Biochemist: The target is phosphoribosylglycinamide formyltransferase from Tenacibaculum.

Target sequence: MKKFAVFYSGYGRGVKEIIKDYLNGYLEPELALVFTTNPDTDAFELAKKSGIKTFFLDKRSFQSHKEFEKRILTVLKKEKIDYIFLAGYGFLIRETLLNEYKEKIVNIHPSLLPVFKGLNALQQALEYGVKIVGITTHVVDEGLDTGRILYQEAISVEADDFKQLEYRVFKIGTTLQVKTINRYFI

Starting minibinder: SMTPREVLEAYLARFLPYALETGVPLDLIKDDAKDYVREKFGDDIDFSEDDDNELQDVLNRARREHDAAQ

Structure prediction before any mutation:
Amino acid sequence: MKKFAVFYSGYGRGVKEIIKDYLNGYLEPELALVFTTNPDTDAFELAKKSGIKTFFLDKRSFQSHKEFEKRILTVLKKEKIDYIFLAGYGFLIRETLLNEYKEKIVNIHPSLLPVFKGLNALQQALEYGVKIVGITTHVVDEGLDTGRILYQEAISVEADDFKQLEYRVFKIGTTLQVKTINRYFI
Amino acid sequence: SMTPREVLEAYLARFLPYALETGVPLDLIKDDAKDYVREKFGDDIDFSEDDDNELQDVLNRARREHDAAQ
Repeated sequence: MKKFAVFYSGYGRGVKEIIKDYLNGYLEPELALVFTTNPDTDAFELAKKSGIKTFFLDKRSFQSHKEFEKRILTVLKKEKIDYIFLAGYGFLIRETLLNEYKEKIVNIHPSLLPVFKGLNALQQALEYGVKIVGITTHVVDEGLDTGRILYQEAISVEADDFKQLEYRVFKIGTTLQVKTINRYFI
Repeated sequence: SMTPREVLEAYLARFLPYALETGVPLDLIKDDAKDYVREKFGDDIDFSEDDDNELQDVLNRARREHDAAQ
């Protein structure tokens, strides 16, 4: 059975749902590690209370991103992690992790890539006036939201305001992350 | 392909609003962006005063957009 880690730097809203889905038996691979740079979150506390190994680093305590990634890599190897799922991770994955986890790092992005790369994808979509939005899971490569697409889900923009649409996209994202983890982390 | 300046701007556009939401120091993200440019273009790349002014413009734009969404 494969082991995966989840990385996040934000509030961990999607990570909390991954943890819940794992505890409910909906995930095939083992969620073996939750890594964050923001440990003061409900997701981190839920992982700890649930007996899932947790790990955090303060990015500010490292003199380079390379040393930051080396510390992460040490823990990943100790815990025998096979795959990495990024769910609101605030740093670009660089050479140290990419070389060791080639094809094994997956990101979730709230657009139908290749359109609306980068931040505020849903806001960009609404401002442009598109009628269909969605969410993408993709393999991480050297670029920004450029790696090979694994899965996508689309929804129609209705009479939604931004908060309503953001919530609907989030809910579809919770389904897509389960699908991606179960089909790709094999 | 992208110039060093374009890569720097794309990096900042991707990650600065995240830093604003979560309280990650903007100087940390700025330093990471410069480090990323050096990784792609060579360790000896130098950031001029003009490059720093462009970084500050990107930071100011990200701050304005974040503040307007509050």

Structural biologist: Every structure and binding outcome here is a prediction from a computed model, not a measurement.

Biochemist: The first candidate changes the binder's helices 1 and 2. With P17F+Y36M, is binding tightened or loosened?

Structural biologist: The starting design has no reliable placement on the target, so the old residues have no assignable contacts. Binding is loosened, by the look of the prediction. The variant cannot be placed either, leaving the loss unexplained.

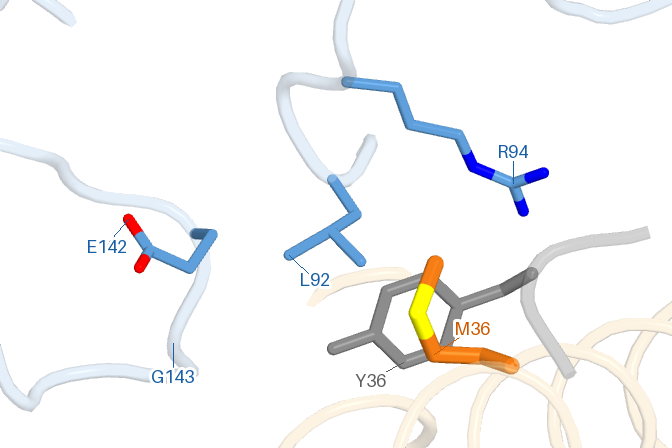
Binder mutation Y36M near target L92 and R94, with the old side chain gray, the new one orange and target residues blue. Dashes in these pictures mark polar contacts in a single prediction; the discussion ignores those that don't recur across predictions.

Biochemist: Tell me whether the E21F+D35E variant, altered in the same two helices, gains or loses affinity.

Structural biologist: Neither original acid has a known partner. Predicted affinity is about unchanged. An added ring and a longer acid leave the binding position uncertain, and the starting design stays.

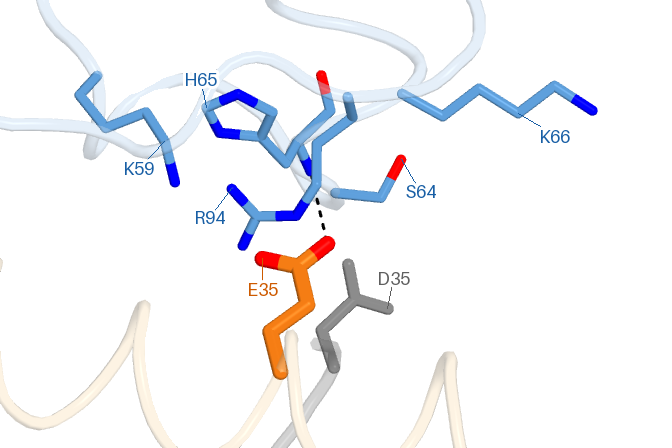
Binder mutation D35E with target S64, H65 and R94.

Biochemist: Suppose P17H+Y36W were present. Would this become a poorer binder?

Structural biologist: Binder P17 and Y36 again have no defined contacts. Yes, a poorer one is predicted, still without a dependable fit. Both pairs tried at these positions lose ground, but neither shows which position is responsible.

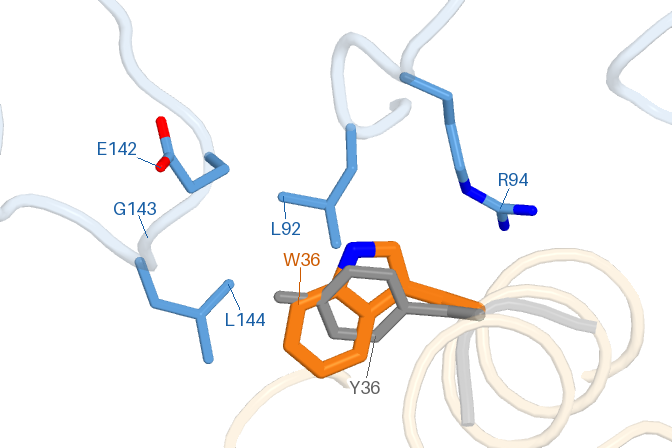
Binder mutation Y36W with target L92, R94 and L144.

Biochemist: Suppose E21K+H66F were introduced into binder helices 1 and 3. What would happen to binding?

Structural biologist: What the old residues touch is unknown. Probably little change at all, the model suggests. Reversing one charge and adding a hydrophobic ring produces no settled complex, and the pair is dropped.

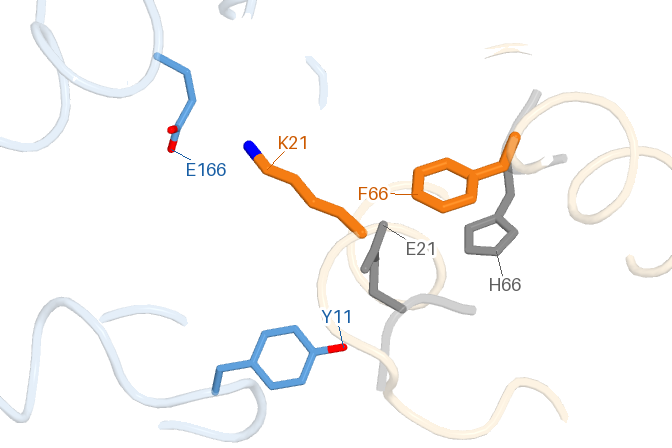
Binder mutations E21K+H66F with target Y11 and E166.

Biochemist: Does E21D+E39Q strengthen or weaken the complex?

Structural biologist: These glutamates, in binder helices 1 and 2, have no established partners. The pair is predicted to weaken it. One acid is shortened and the other neutralized, but there is no trustworthy interface to explain the cost.

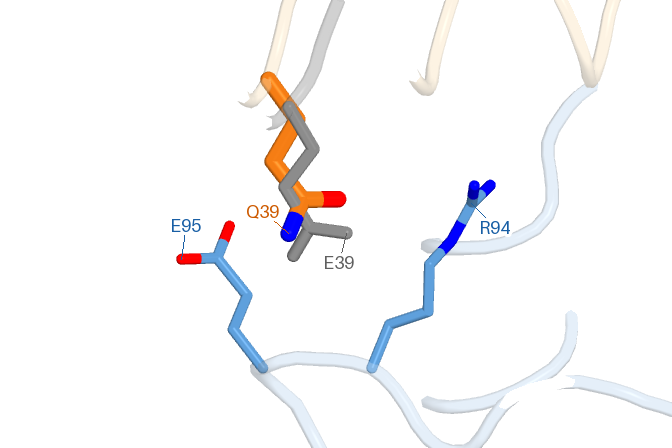
Binder mutation E39Q with target R94 and E95.

Biochemist: With P25E+L28W, is binding tightened or loosened?

Structural biologist: Binder P25 lies in a loop and L28 in helix 2, their contacts undetermined. Loosened, according to the prediction, with the placement still unresolved. Losing proline's rigidity or adding tryptophan's bulk could matter, though that is conjecture.

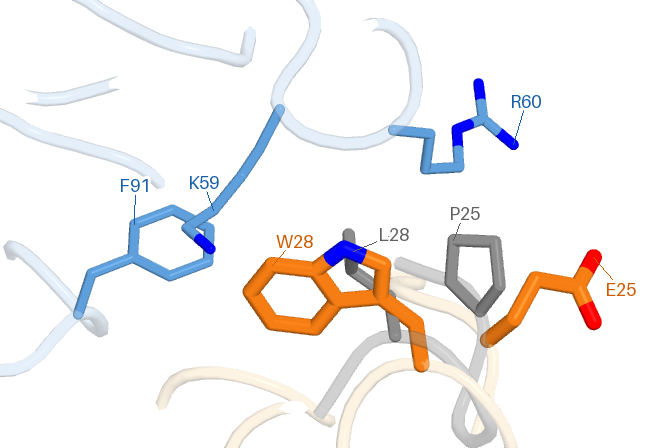
Binder mutations P25E+L28W with target K59, R60 and F91.

Biochemist: Tell me whether A10I+E39Q gains or loses affinity.

Structural biologist: No partners can be named for binder A10, in helix 1, or for E39. It loses predicted affinity, and no clear binding mode emerges. Both candidates containing E39Q fare worse, but each carries another mutation. The starting sequence remains the best design so far.

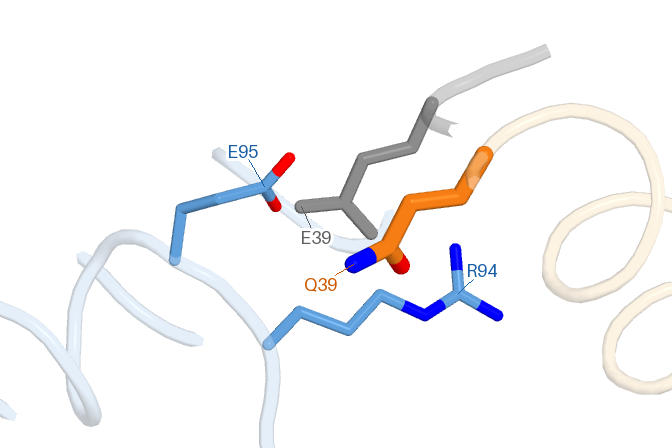
Binder mutation E39Q beside target R94 and E95.

Biochemist: Suppose F15M+Y18K were present. Would this become a poorer binder?

Structural biologist: Both aromatic residues sit in binder helix 1, without defined contacts. No, a far better one is predicted, and it becomes the best design so far. The binder now has a credible position along a target loop: its M15 rests against target F91 and L92, and its K18 against Y89 and G90. Flexible methionine may mold to the hydrophobic pair, while lysine's slender chain may fit beside glycine better than a ring does. The two contributions cannot be separated.

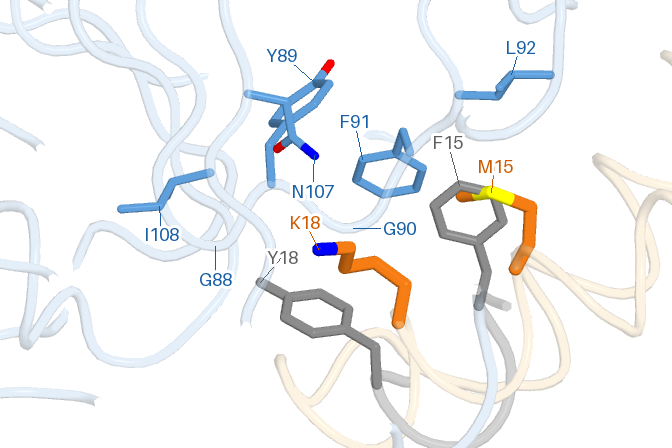
Binder mutations F15M+Y18K with target Y89, G90, F91 and L92.

Biochemist: Suppose Y11L+L28F were introduced into that design. What would happen to binding?

Structural biologist: Binder Y11, in helix 1, touches target L92, while L28 leans on target K59 and R60. Binding is predicted to weaken sharply. The defined placement disappears, perhaps because leucine cannot replace the tyrosine's broad surface, or because phenylalanine crowds its neighbors. Neither mutation is kept.

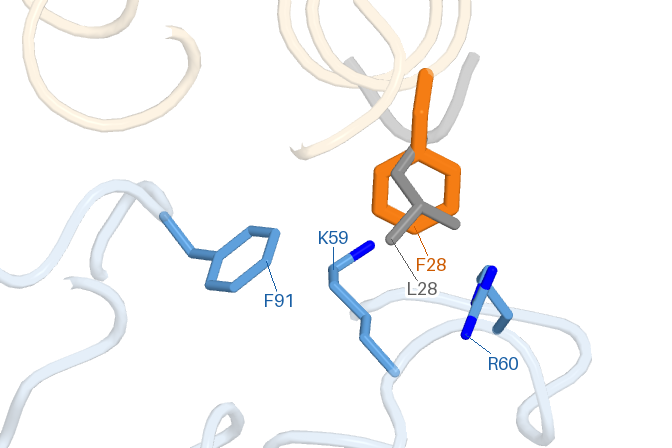
Binder mutation L28F with target K59, R60 and F91.

Biochemist: Does A19M+V24I strengthen or weaken the complex?

Structural biologist: Binder A19, in helix 1, makes no consistent contact, and loop residue V24 meets target G90 and F91. The pair strengthens the modelled complex and is carried forward. M19 now reaches target F91, while I24 keeps valine's partners, so fuller burial of that aromatic ring is a plausible reason.

Other contacts shift too. Binder D32 trades its salt bridge with target K59 for one with R94, and binder D35 meets target S64 and hydrogen-bonds to the H65 backbone. Binder R14 loses its packing and salt bridge with target D145.

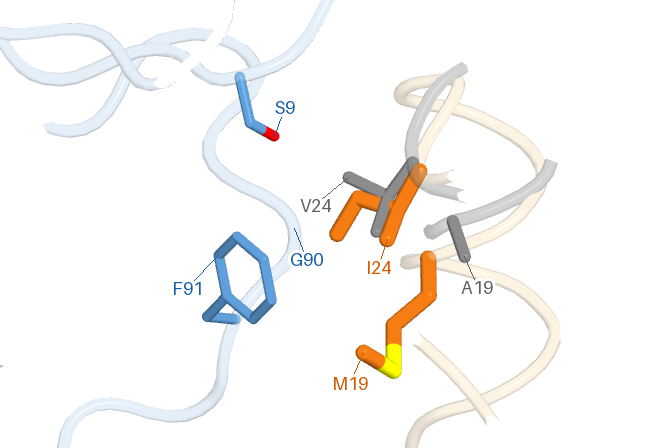
Binder mutations A19M+V24I with target S9, G90 and F91.

Biochemist: With Y11S+L28A, is binding tightened or loosened?

Structural biologist: Binder Y11 still lies against target L92, and L28 against target K59 and R60. Greatly loosened, by the look of the model, so the pair is discarded. The binder no longer settles anywhere reliably. Both replacements are much smaller and probably remove useful packing, though either could dominate.

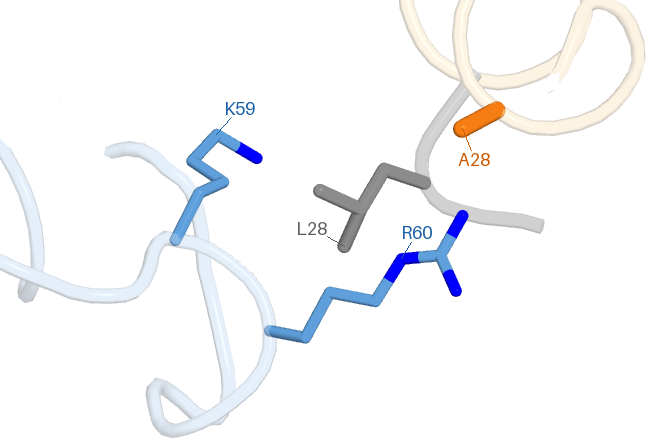
Binder mutation L28A with target K59 and R60.

Biochemist: Tell me whether the K18E+I24K variant gains or loses affinity.

Structural biologist: In the best design so far, K18 touches target G90 and hydrogen-bonds to N107, while I24 covers target G90 and F91. The variant loses a great deal of predicted affinity and is set aside. No convincing complex remains. Glutamate may be repelled by nearby target D145, and lysine at binder position 24 would bring charge to a hydrophobic contact.

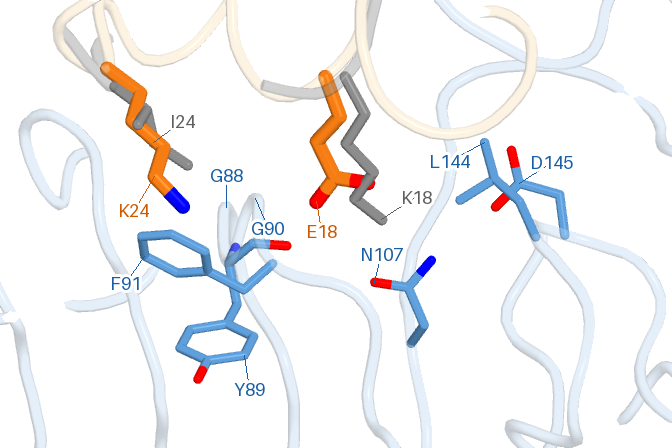
Binder mutations K18E+I24K laid onto the earlier design's pose, with target G90, F91, N107 and D145.

Biochemist: Suppose L28V+E39S were present in helix 2. Would this become a poorer binder?

Structural biologist: Binder L28 contacts target K59 and R60, and E39 forms a salt bridge with target R94. No, a better one is expected, and both mutations are kept. V28 retains leucine's partners and adds target F91. S39 only grazes target R94, but binder D32 regains its bridge to target K59. Compact, branched valine may fit where alanine is too small and aromatic rings too large, although every change at position 28 comes paired with another.

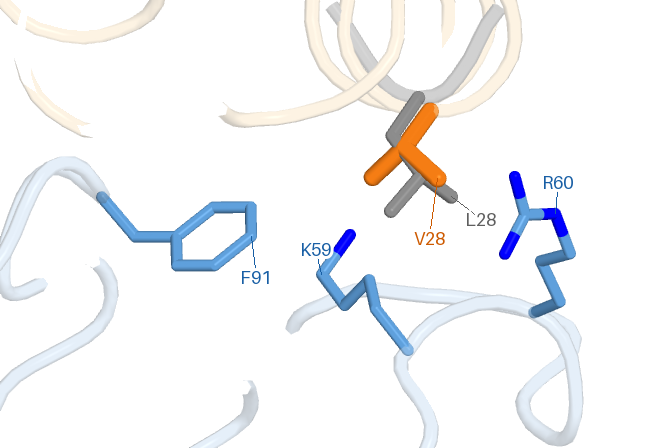
Binder mutation L28V with target K59, R60 and F91.

Biochemist: Suppose K18A+L59F were introduced into the binder. What would happen to binding?

Structural biologist: Binder K18 rests on target G90, while binder L59, in helix 3, has no persistent target contact. Predicted binding weakens greatly, so neither is retained. A18 scarcely reaches target G90 and F59 makes no lasting contact, although binder E21 picks up target L119. Losing lysine's reach seems the likelier cause, but an effect of F59 on the binder's fold cannot be excluded.

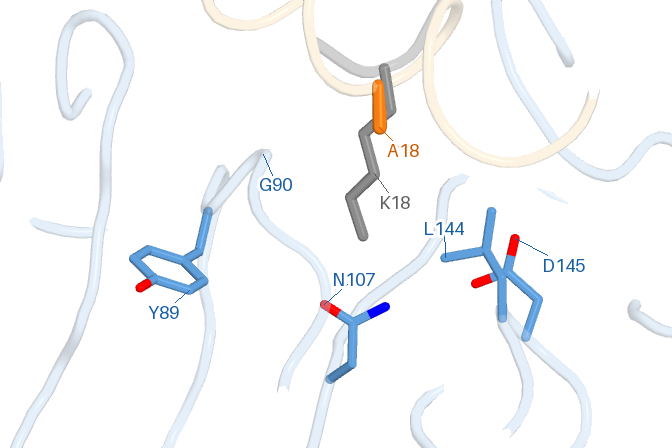
Binder mutation K18A with target G90, N107 and D145.

Biochemist: Does I24Y+D27I strengthen or weaken the complex?

Structural biologist: Binder I24 nestles against target S9, G90 and F91, and D27, in helix 2, forms a salt bridge with target R60. The pair severely weakens the predicted complex. The binder docks differently, with Y24 against target E153 and T175, and I27 lacking a regular partner. Tyrosine may be too large for the original niche, and isoleucine cannot pair with arginine's charge.

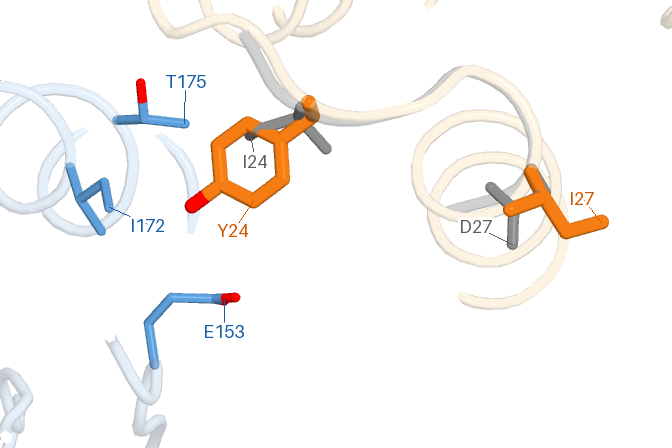
Binder mutations I24Y+D27I, with the old binder laid onto the new pose near target E153, I172 and T175.

Biochemist: Which design is best overall?

Structural biologist: The one carrying F15M+Y18K+A19M+V24I+L28V+E39S. It is predicted to bind far better than the start, with a confidently modelled interface.

Final sequence: SMTPREVLEAYLARMLPKMLETGIPLDVIKDDAKDYVRSKFGDDIDFSEDDDNELQDVLNRARREHDAAQ

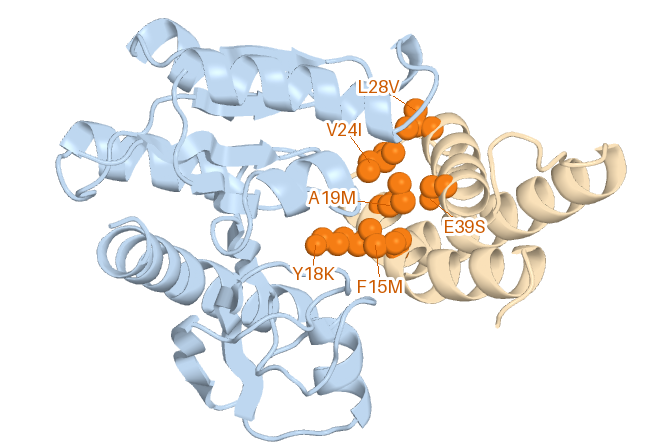
The whole final complex, with the target pale blue, the binder pale orange and side chains that differ from the start as orange spheres.

Biochemist: What does this target want from a binder?

Structural biologist: The predictions favor hydrophobic cover around target G90, F91 and L92. The binder supplies flexible methionines at 15 and 19, branched aliphatic residues at 24 and 28, and a long lysine at 18, with tyrosines at 11 and 36 against target L92. Alongside, binder T22 hydrogen-bonds to target S9, and binder P17 touches target L119.

They also favor acids facing the neighboring basic residues: binder D27 pairs with target R60, D32 with target K59 and R94, and D35 with target R94. The acid at binder position 39 appears dispensable, at least alongside V28.

Because the mutations come in pairs, the cautions are inferences. The predictions argue against shrinking binder Y11, putting alanine or glutamate at 18, placing lysine or tyrosine at 24, removing the acid at 27, and making position 28 either tiny or aromatic.